Designing a minibinder against a DsrE family protein

The surface that this binder covers on its target, a bacterial DsrE family protein, is mostly helical, with a stretch of loop alongside. Alanine, valine, leucine and methionine side chains offer nonpolar contact, while glutamine, asparagine, histidine and lysine supply polar groups.

Target sequence: MRKVAVVVLAGTETHEGLGRLVNALMLAQELKGAGDEVRIVFDGAGTQGLAALSDPAHKTHAVLLAVKDKILGACAYCARAFGVKETLEARGFPFLSEYRDHPSLRGLLEEGYQLITF

Starting binder, 93 residues: MTLREFLEEMLLKLLEVAESGGSEEKKQRAADLVEENVNSSDGRIKVVAETLKLLIEEGYSVESMAIYVQYIAVYQYGRDEELQEIYDKIMAN

Modelled complex:
């Protein structure tokens, strides 16, 4: 059994970013389907990516829905910096602020997660 | 049933829905295939079926469901010409 934290740093502003974002969610779905322990962290531009994909009108919205139950949260600082805090709040996503208003990735390592960044 | 076989059958059922203009009979056949697989012993099939069940319950379009299925297919198998052909037909309706 794997214990993985998927850290999404990519947003949707570029085609490469969208590709990275979707592949991160596909890894999360693969891990979920295998019965592994998986959590998803949206950090940096990934907070914008979450906001974009959480819109039901987005073409890849279903990819997010498949793993929505595995979302640990979005970086609180970065959600503000990318202007998506209010959107994410309204859609009920939790925020992570353990380290100077950012998620504590070191804390996830201490809990035994492998970190894989996209 | 393999994951590829499930994805192909799912696309074929969605194509029937699209070609019939949203026939309730064809929609029910698609929903039946989904329901038959929500407890699959293959966790990959199970997650896809559970996701599709949610999309059906929330009233998402045939196109939205096809987009999701095809994304899974491309992720797992790359460009598969047979699956792509079925997908393209769905999206042309």
């Amino acid at each position: 059994m794997r214990k993985v934290a998927v850290v999404v740093l990519a947003g949707t502003e570029t085609h490469e970013g969208l590709g990275r974002l979707v592949n991160a969610l596909m890894l999360a779905q693969e891990l979920k389907g295998a019965g592994d322990e998986v959590r998803i962290v949206f950090d940096g531009a990934g907070t914008q990516g979450l906001a974009a994909l959480s819109d039901p009108a987005h073409k890849t919205h279903a990819v997010l829905l498949a793993v929505k139950d595995k979302i640990l949260g979005a970086c609180a600082y970065c959600a503000r910096a990318f202007g998506v805090k209010e959107t994410l709040e309204a859609r009920g996503f939790p925020f992570l602020s353990e380290y100077r208003d950012h998620p504590s990735l070191r804390g996830l390592l201490e809990e035994g997660y492998q970190l894989i960044t996209f | 049933m393999t994951l590829r076989e499930f994805l192909e059958e799912m696309l074929l059922k969605l194509l029937e829905v699209a070609e019939s203009g949203g026939s309730e009979e064809k929609k029910q056949r698609a929903a039946d295939l989904v329901e038959e697989n929500v407890n699959s012993s293959d966790g990959r099939i199970k997650v896809v079926a559970e996701t599709l069940k949610l999309l059906i319950e929330e009233g998402y379009s045939v196109e939205s469901m096809a987009i999701y299925v095809q994304y899974i297919a491309v992720y797992q198998y790359g460009r598969d010409e047979e699956l792509q052909e079925i997908y393209d037909k769905i999206m042309a309706n």

The binder meets this surface with helix 3, helix 4 and the loop between them. All structures and outcomes here are computed, with binding judged from predicted interfaces rather than measured. Each mutant is made from and compared with the baseline, the best design so far.

Problem: How does the starting binder respond to L55Y/Y68S, in helices 3 and 4?

Solution: It is predicted to bind far more weakly. Binder Leu55 originally touches target Ala62, while binder Tyr68 hydrogen-bonds to target Gln29 and covers Ala62, Val63 and Ala66. Serine is probably too short to do that job, but the mutant cannot be placed reliably, and neither substitution is tested alone.

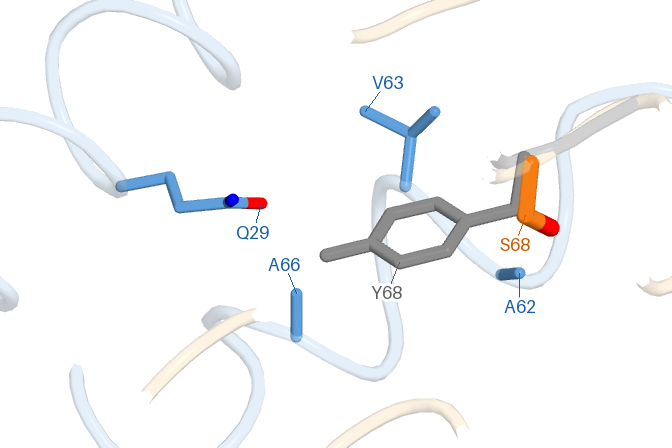
Y68S laid onto the baseline's pose, with the old side chain gray, the new one orange, and target Gln29, Ala62, Val63 and Ala66 blue. Only one of the repeated predictions is pictured each time, with dashes for its possible hydrogen bonds; the text counts only contacts that most of the models share.

Problem: What about Y68L by itself?

Solution: It underperforms badly in silico, and no dependable binding pose emerges. Leucine is nonpolar but lacks tyrosine's ring and cannot hydrogen-bond to target Gln29, which suggests that hydrophobicity alone is insufficient here.

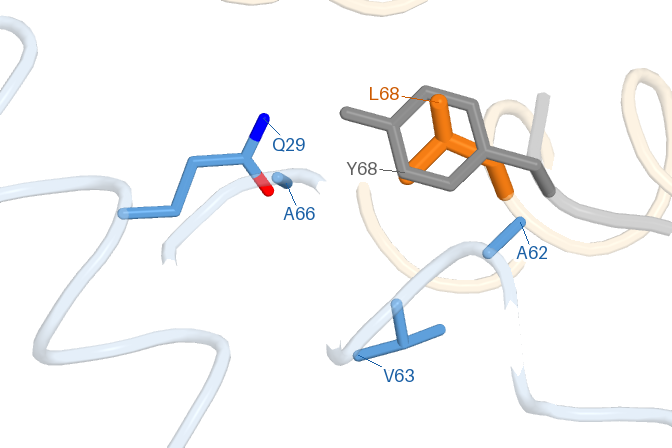
Y68L beside target Gln29, Ala62, Val63 and Ala66.

Problem: What does L54E/Y75M do, with a substitution in each helix?

Solution: The pair is expected to hurt greatly. In the baseline, binder Leu54 rests against target Leu65, and binder Tyr75 against target Met26. A charge beside a leucine or the loss of a ring could each be costly, but the mutant's placement is too uncertain to tell.

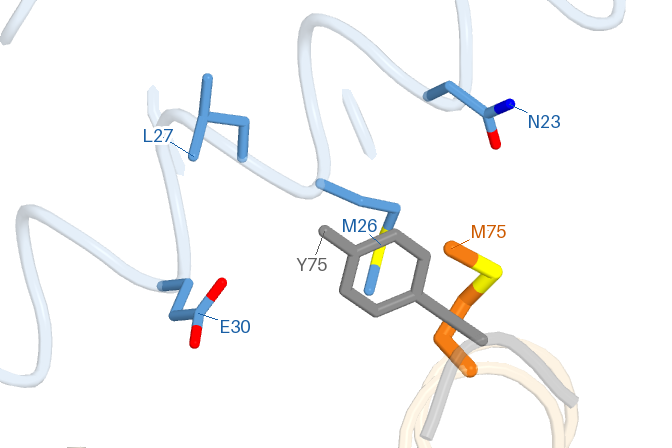
Y75M near target Asn23, Met26, Leu27 and Glu30.

Problem: How does V47I/Y68F fare, adding a carbon in helix 3 and removing a hydroxyl in helix 4?

Solution: Predicted binding is much weaker, with no trustworthy pose. Binder Val47 normally lies against target Gln29 and Lys32, and phenylalanine cannot make binder Tyr68's hydrogen bond to that same glutamine. This mutant alone cannot separate the two effects.

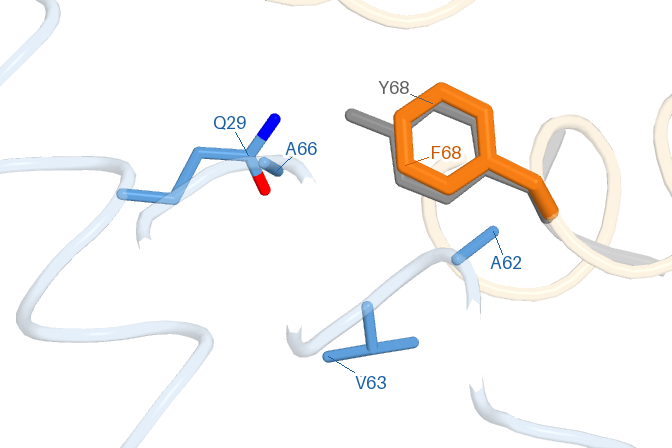
Y68F with target Gln29, Ala62, Val63 and Ala66.

Problem: What follows from G43A/R44P, early in helix 3?

Solution: This mutant falls far behind in silico. Binder Gly43 and Arg44 only graze target Gly33, so their contacts explain little. Proline may disturb the helix, or alanine may crowd the glycine's space, but there is no reliable pose to check.

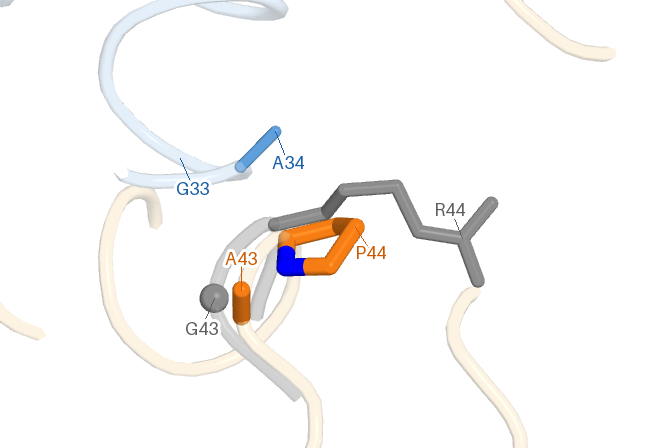
G43A/R44P near target Gly33 and Ala34.

Problem: What does V47I do on its own?

Solution: It is predicted to bind far more weakly. Binder Ile47 touches target Gln29 and Lys32 just as valine does, so the contacts show no cause, though the space may be too tight for a larger residue. Since V47I suffices for a large drop, V47I/Y68F says little about the hydroxyl of binder Tyr68.

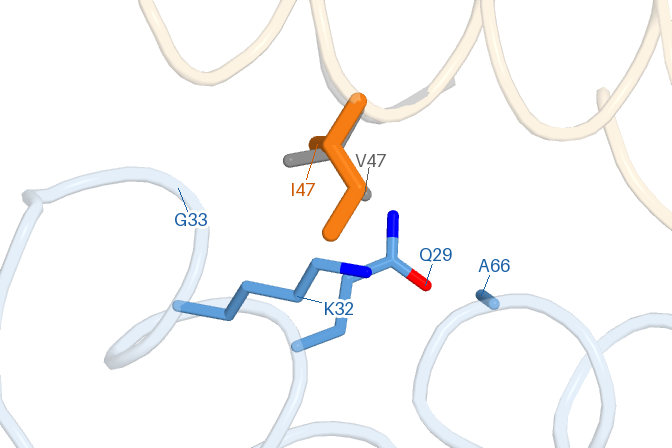
V47I among target Gln29, Lys32, Gly33 and Ala66.

Problem: How does L54Y, an aromatic substitution in helix 3, compare?

Solution: Predicted binding is about the same, and the baseline stays. Tyrosine leans on target Leu65 as leucine does, so the ring apparently fits without adding anything useful.

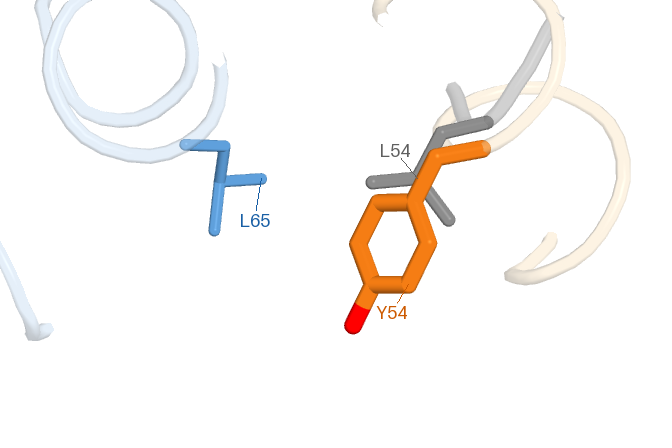
L54Y next to target Leu65.

Problem: What happens with Y75M alone?

Solution: It is expected to hurt severely. Binder Met75 still reaches target Met26, but binder Tyr71 loses its contact with that residue. A rigid ring at position 75 may cover this patch better than a flexible chain. This substitution could also account for the L54E/Y75M result, leaving the glutamate's effect unknown.

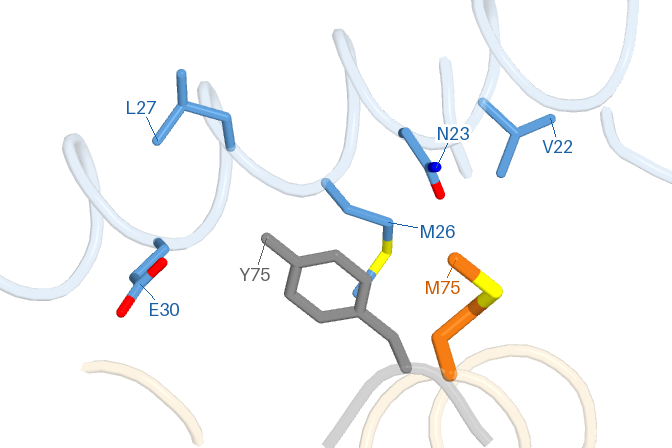
Y75M with target Val22, Asn23, Met26, Leu27 and Glu30.

Problem: What is the effect of I72N, which puts a polar amide in helix 4?

Solution: The mutant is predicted to bind more tightly and becomes the baseline. Binder Ile72 touches target Met26, whereas Asn72 hydrogen-bonds to target Gln29. Amides can both donate and accept hydrogen bonds, making them natural partners. The new bond seems to outweigh the lost nonpolar contact, even though binder Tyr71 also leaves target Met26.

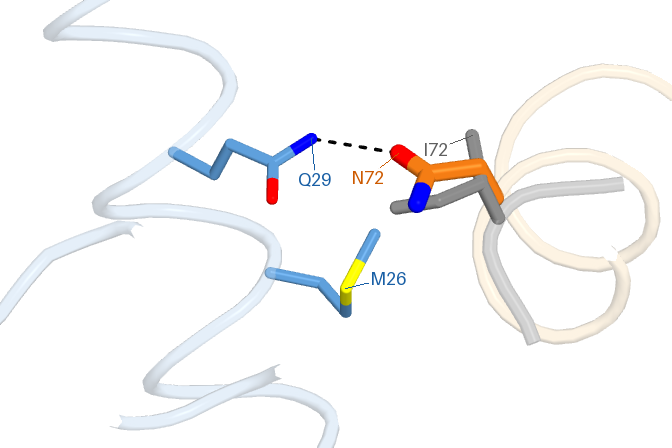
I72N beside target Met26 and Gln29.

Problem: With Asn72 carried forward, how does V47W fare?

Solution: It underperforms by a wide margin in silico and has no credible pose. Tryptophan is presumably too bulky for valine's place against target Gln29 and Lys32, in keeping with the isoleucine result.

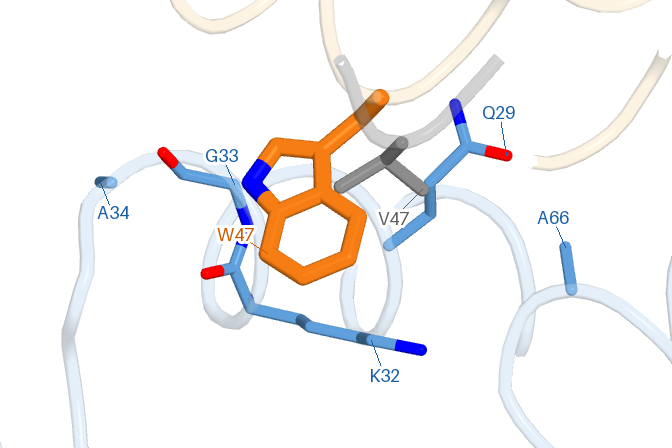
V47W among target Gln29, Lys32, Gly33, Ala34 and Ala66.

Problem: What comes of T51F, in the middle of helix 3?

Solution: Much weaker binding is predicted. Binder Thr51 sits against target Ala66, whose small side chain allows helices to approach closely. A phenyl ring may force them apart, although the mutant's position on the target is unresolved.

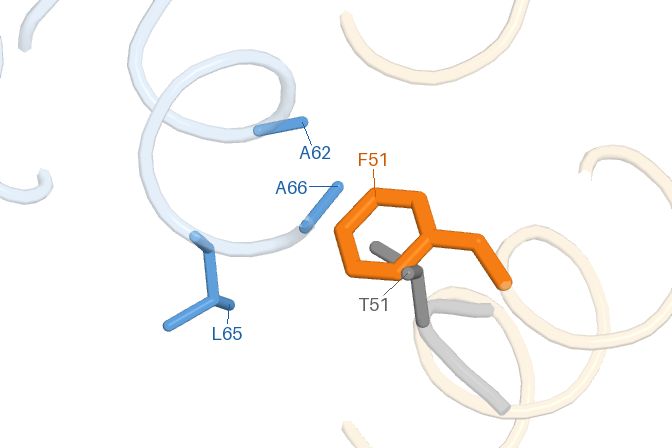
T51F near target Ala62, Leu65 and Ala66.

Problem: How does L55F/I67V perform, enlarging a helix 3 residue and trimming one in helix 4?

Solution: It is expected to hurt a great deal. Binder Phe55 keeps leucine's contact with target Ala62 and adds Leu65, while binder residue 67 only brushes target Lys59 before and after. These contacts do not explain the drop, and neither substitution can be singled out.

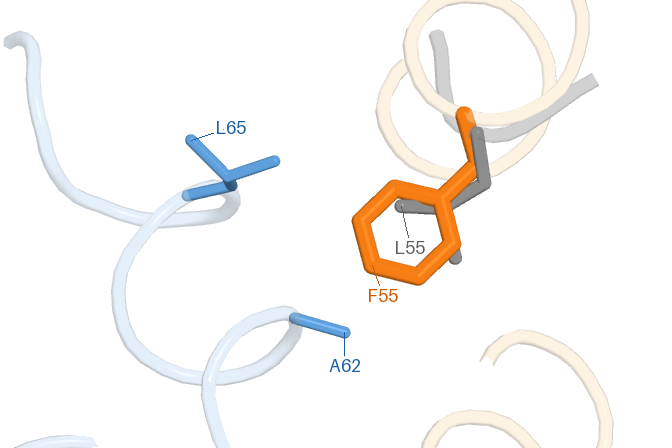
L55F beside target Ala62 and Leu65.

Problem: What does I67F do in helix 4?

Solution: It makes little difference in silico and is not kept. Binder Phe67 settles against target Lys59 and Thr60, where isoleucine only skims the lysine. Meanwhile binder Tyr71 trades target Thr60 and Val63 for Met26, and binder Tyr75 loses contact with target Glu30. The gains and losses may cancel.

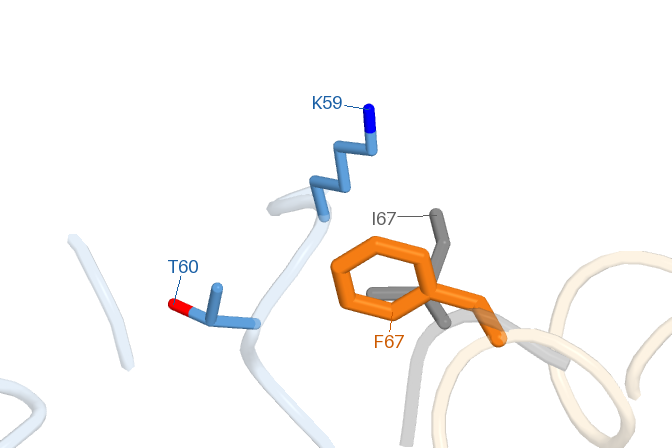
I67F with target Lys59 and Thr60.

Problem: How does Y71L, a turn farther along helix 4, affect the design?

Solution: It outperforms the baseline in silico and is carried forward with I72N. Binder Tyr71 touches target Val22, Thr60 and Val63, while Leu71 keeps the valines and exchanges Thr60 for Met26. An aliphatic side chain plausibly suits this nonpolar cluster better than a large ring with a polar tip.

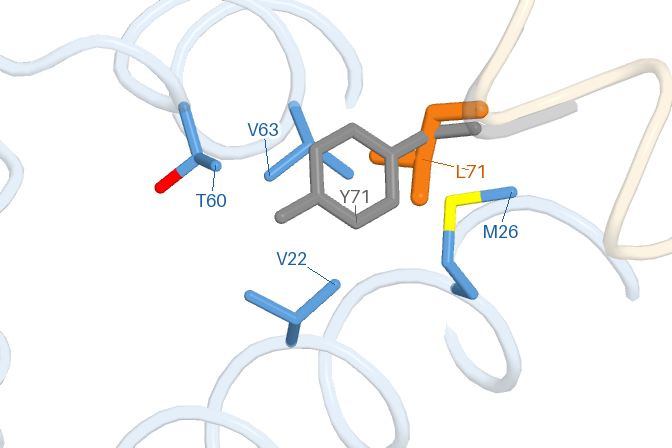
Y71L among target Val22, Met26, Thr60 and Val63.

Problem: On this baseline, what is the result of Y68H?

Solution: The mutant is predicted to bind far more weakly. Binder His68 retains target Ala62 and Val63 but loses Ala66 and the hydrogen bond to Gln29. Although aromatic and polar, histidine seems to lack tyrosine's reach.

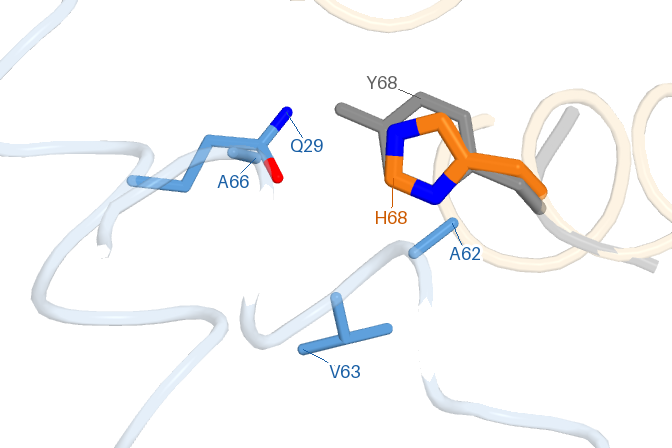
Y68H beside target Gln29, Ala62, Val63 and Ala66.

Problem: Where does V47F rank?

Solution: It lands far below the baseline in silico. Binder Phe47 adds target Gly33 and Ala66 to valine's contacts with Gln29 and Lys32. Elsewhere, binder Leu71 gains target Thr60, and binder Tyr60 loses target Pro56. The extra bulk may shift the binder's seating, a reminder that more contact need not mean a better fit.

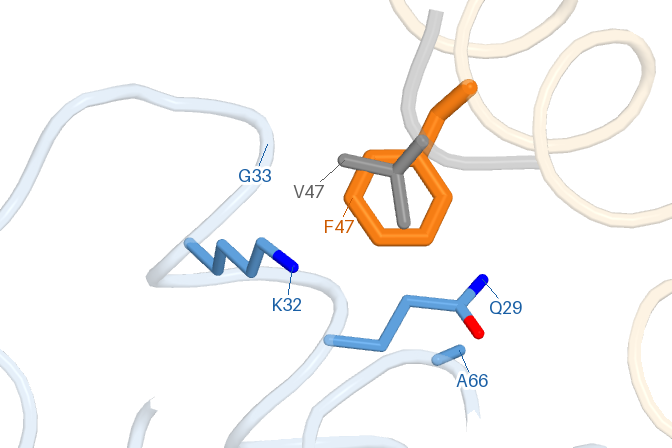
V47F among target Gln29, Lys32, Gly33 and Ala66.

Problem: What happens when Y68D puts a negative charge in helix 4?

Solution: It is expected to hurt substantially. Of tyrosine's target partners, binder Asp68 keeps only Ala62. Binder Thr51 gains that alanine too, while binder Ile67 loses target Lys59. A short carboxylate probably pays to shed water here while leaving the nonpolar patch poorly covered.

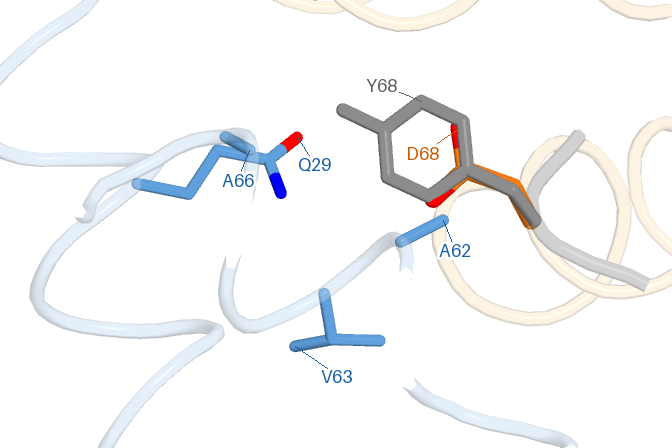
Y68D with target Gln29, Ala62, Val63 and Ala66.

Problem: How does Y60A/L71I fare, changing the loop and helix 4 together?

Solution: The pair is expected to help, and both substitutions join the baseline. Binder Tyr60 touches target Pro56 and hydrogen-bonds to His61, whereas Ala60 makes no lasting contact and binder Glu58 bonds to the histidine instead. Binder Ile71 keeps target Met26 and Val63 but gives up Val22. Binder Thr51 gains target Ala62, binder Leu55 gains target Leu65, and binder Tyr75 loses its contact and hydrogen bond with target Glu30. A smaller loop residue may let helix 3 settle closer, but neither substitution can be credited alone.

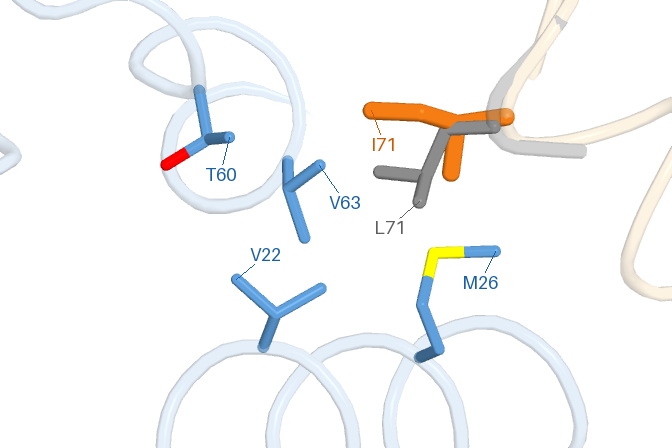
L71I near target Val22, Met26, Thr60 and Val63.

Problem: What does removing a hydroxyl with Y75F do?

Solution: Predicted binding is essentially unchanged, so tyrosine stays. Binder Phe75 loses the hydrogen bond to target Asn23 but lies against Val22, Asn23 and Met26. Together with Y75M on an earlier baseline, this suggests that the ring matters more than its hydroxyl.

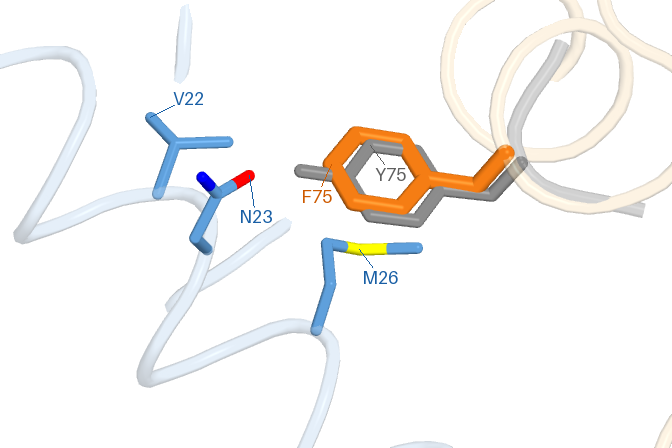
Y75F beside target Val22, Asn23 and Met26.

The best design of the series carries Y60A/Y71I/I72N and is predicted to bind far more tightly than the start, with a confidently modelled interface.

Final sequence: MTLREFLEEMLLKLLEVAESGGSEEKKQRAADLVEENVNSSDGRIKVVAETLKLLIEEGASVESMAIYVQINAVYQYGRDEELQEIYDKIMAN

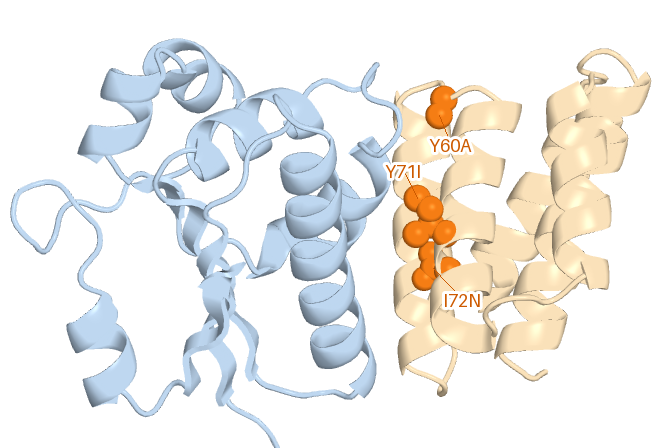
The final complex, with the target pale blue, the binder pale orange and the Y60A/Y71I/I72N side chains as orange spheres.

Against this target, the predictions favor a binder that covers the nonpolar surface of target Met26, Ala62, Val63, Leu65 and Ala66 while offering hydrogen bonds to Gln29. Binder Tyr68 does both, and leucine, histidine and aspartate are all poor replacements in silico. Nearby, the favored binder residues are an asparagine at 72 facing target Gln29, an aliphatic side chain at 71 against target Met26 and Val63, and an aromatic ring at 75 over target Met26.

On helix 3, the predictions favor compact Val47 and Thr51. The best design also has binder Leu55 against target Ala62 and Leu65, and binder Glu58 bonded to target His61, with a small Ala60 in the loop, although their separate contributions are untested. Binder positions 54 and 67 accept a ring without predicted gain. The changes to avoid are extra bulk at binder positions 47 and 51, a shorter side chain at 68, loss of the ring at 75, and the pairs G43A/R44P and L55F/I67V.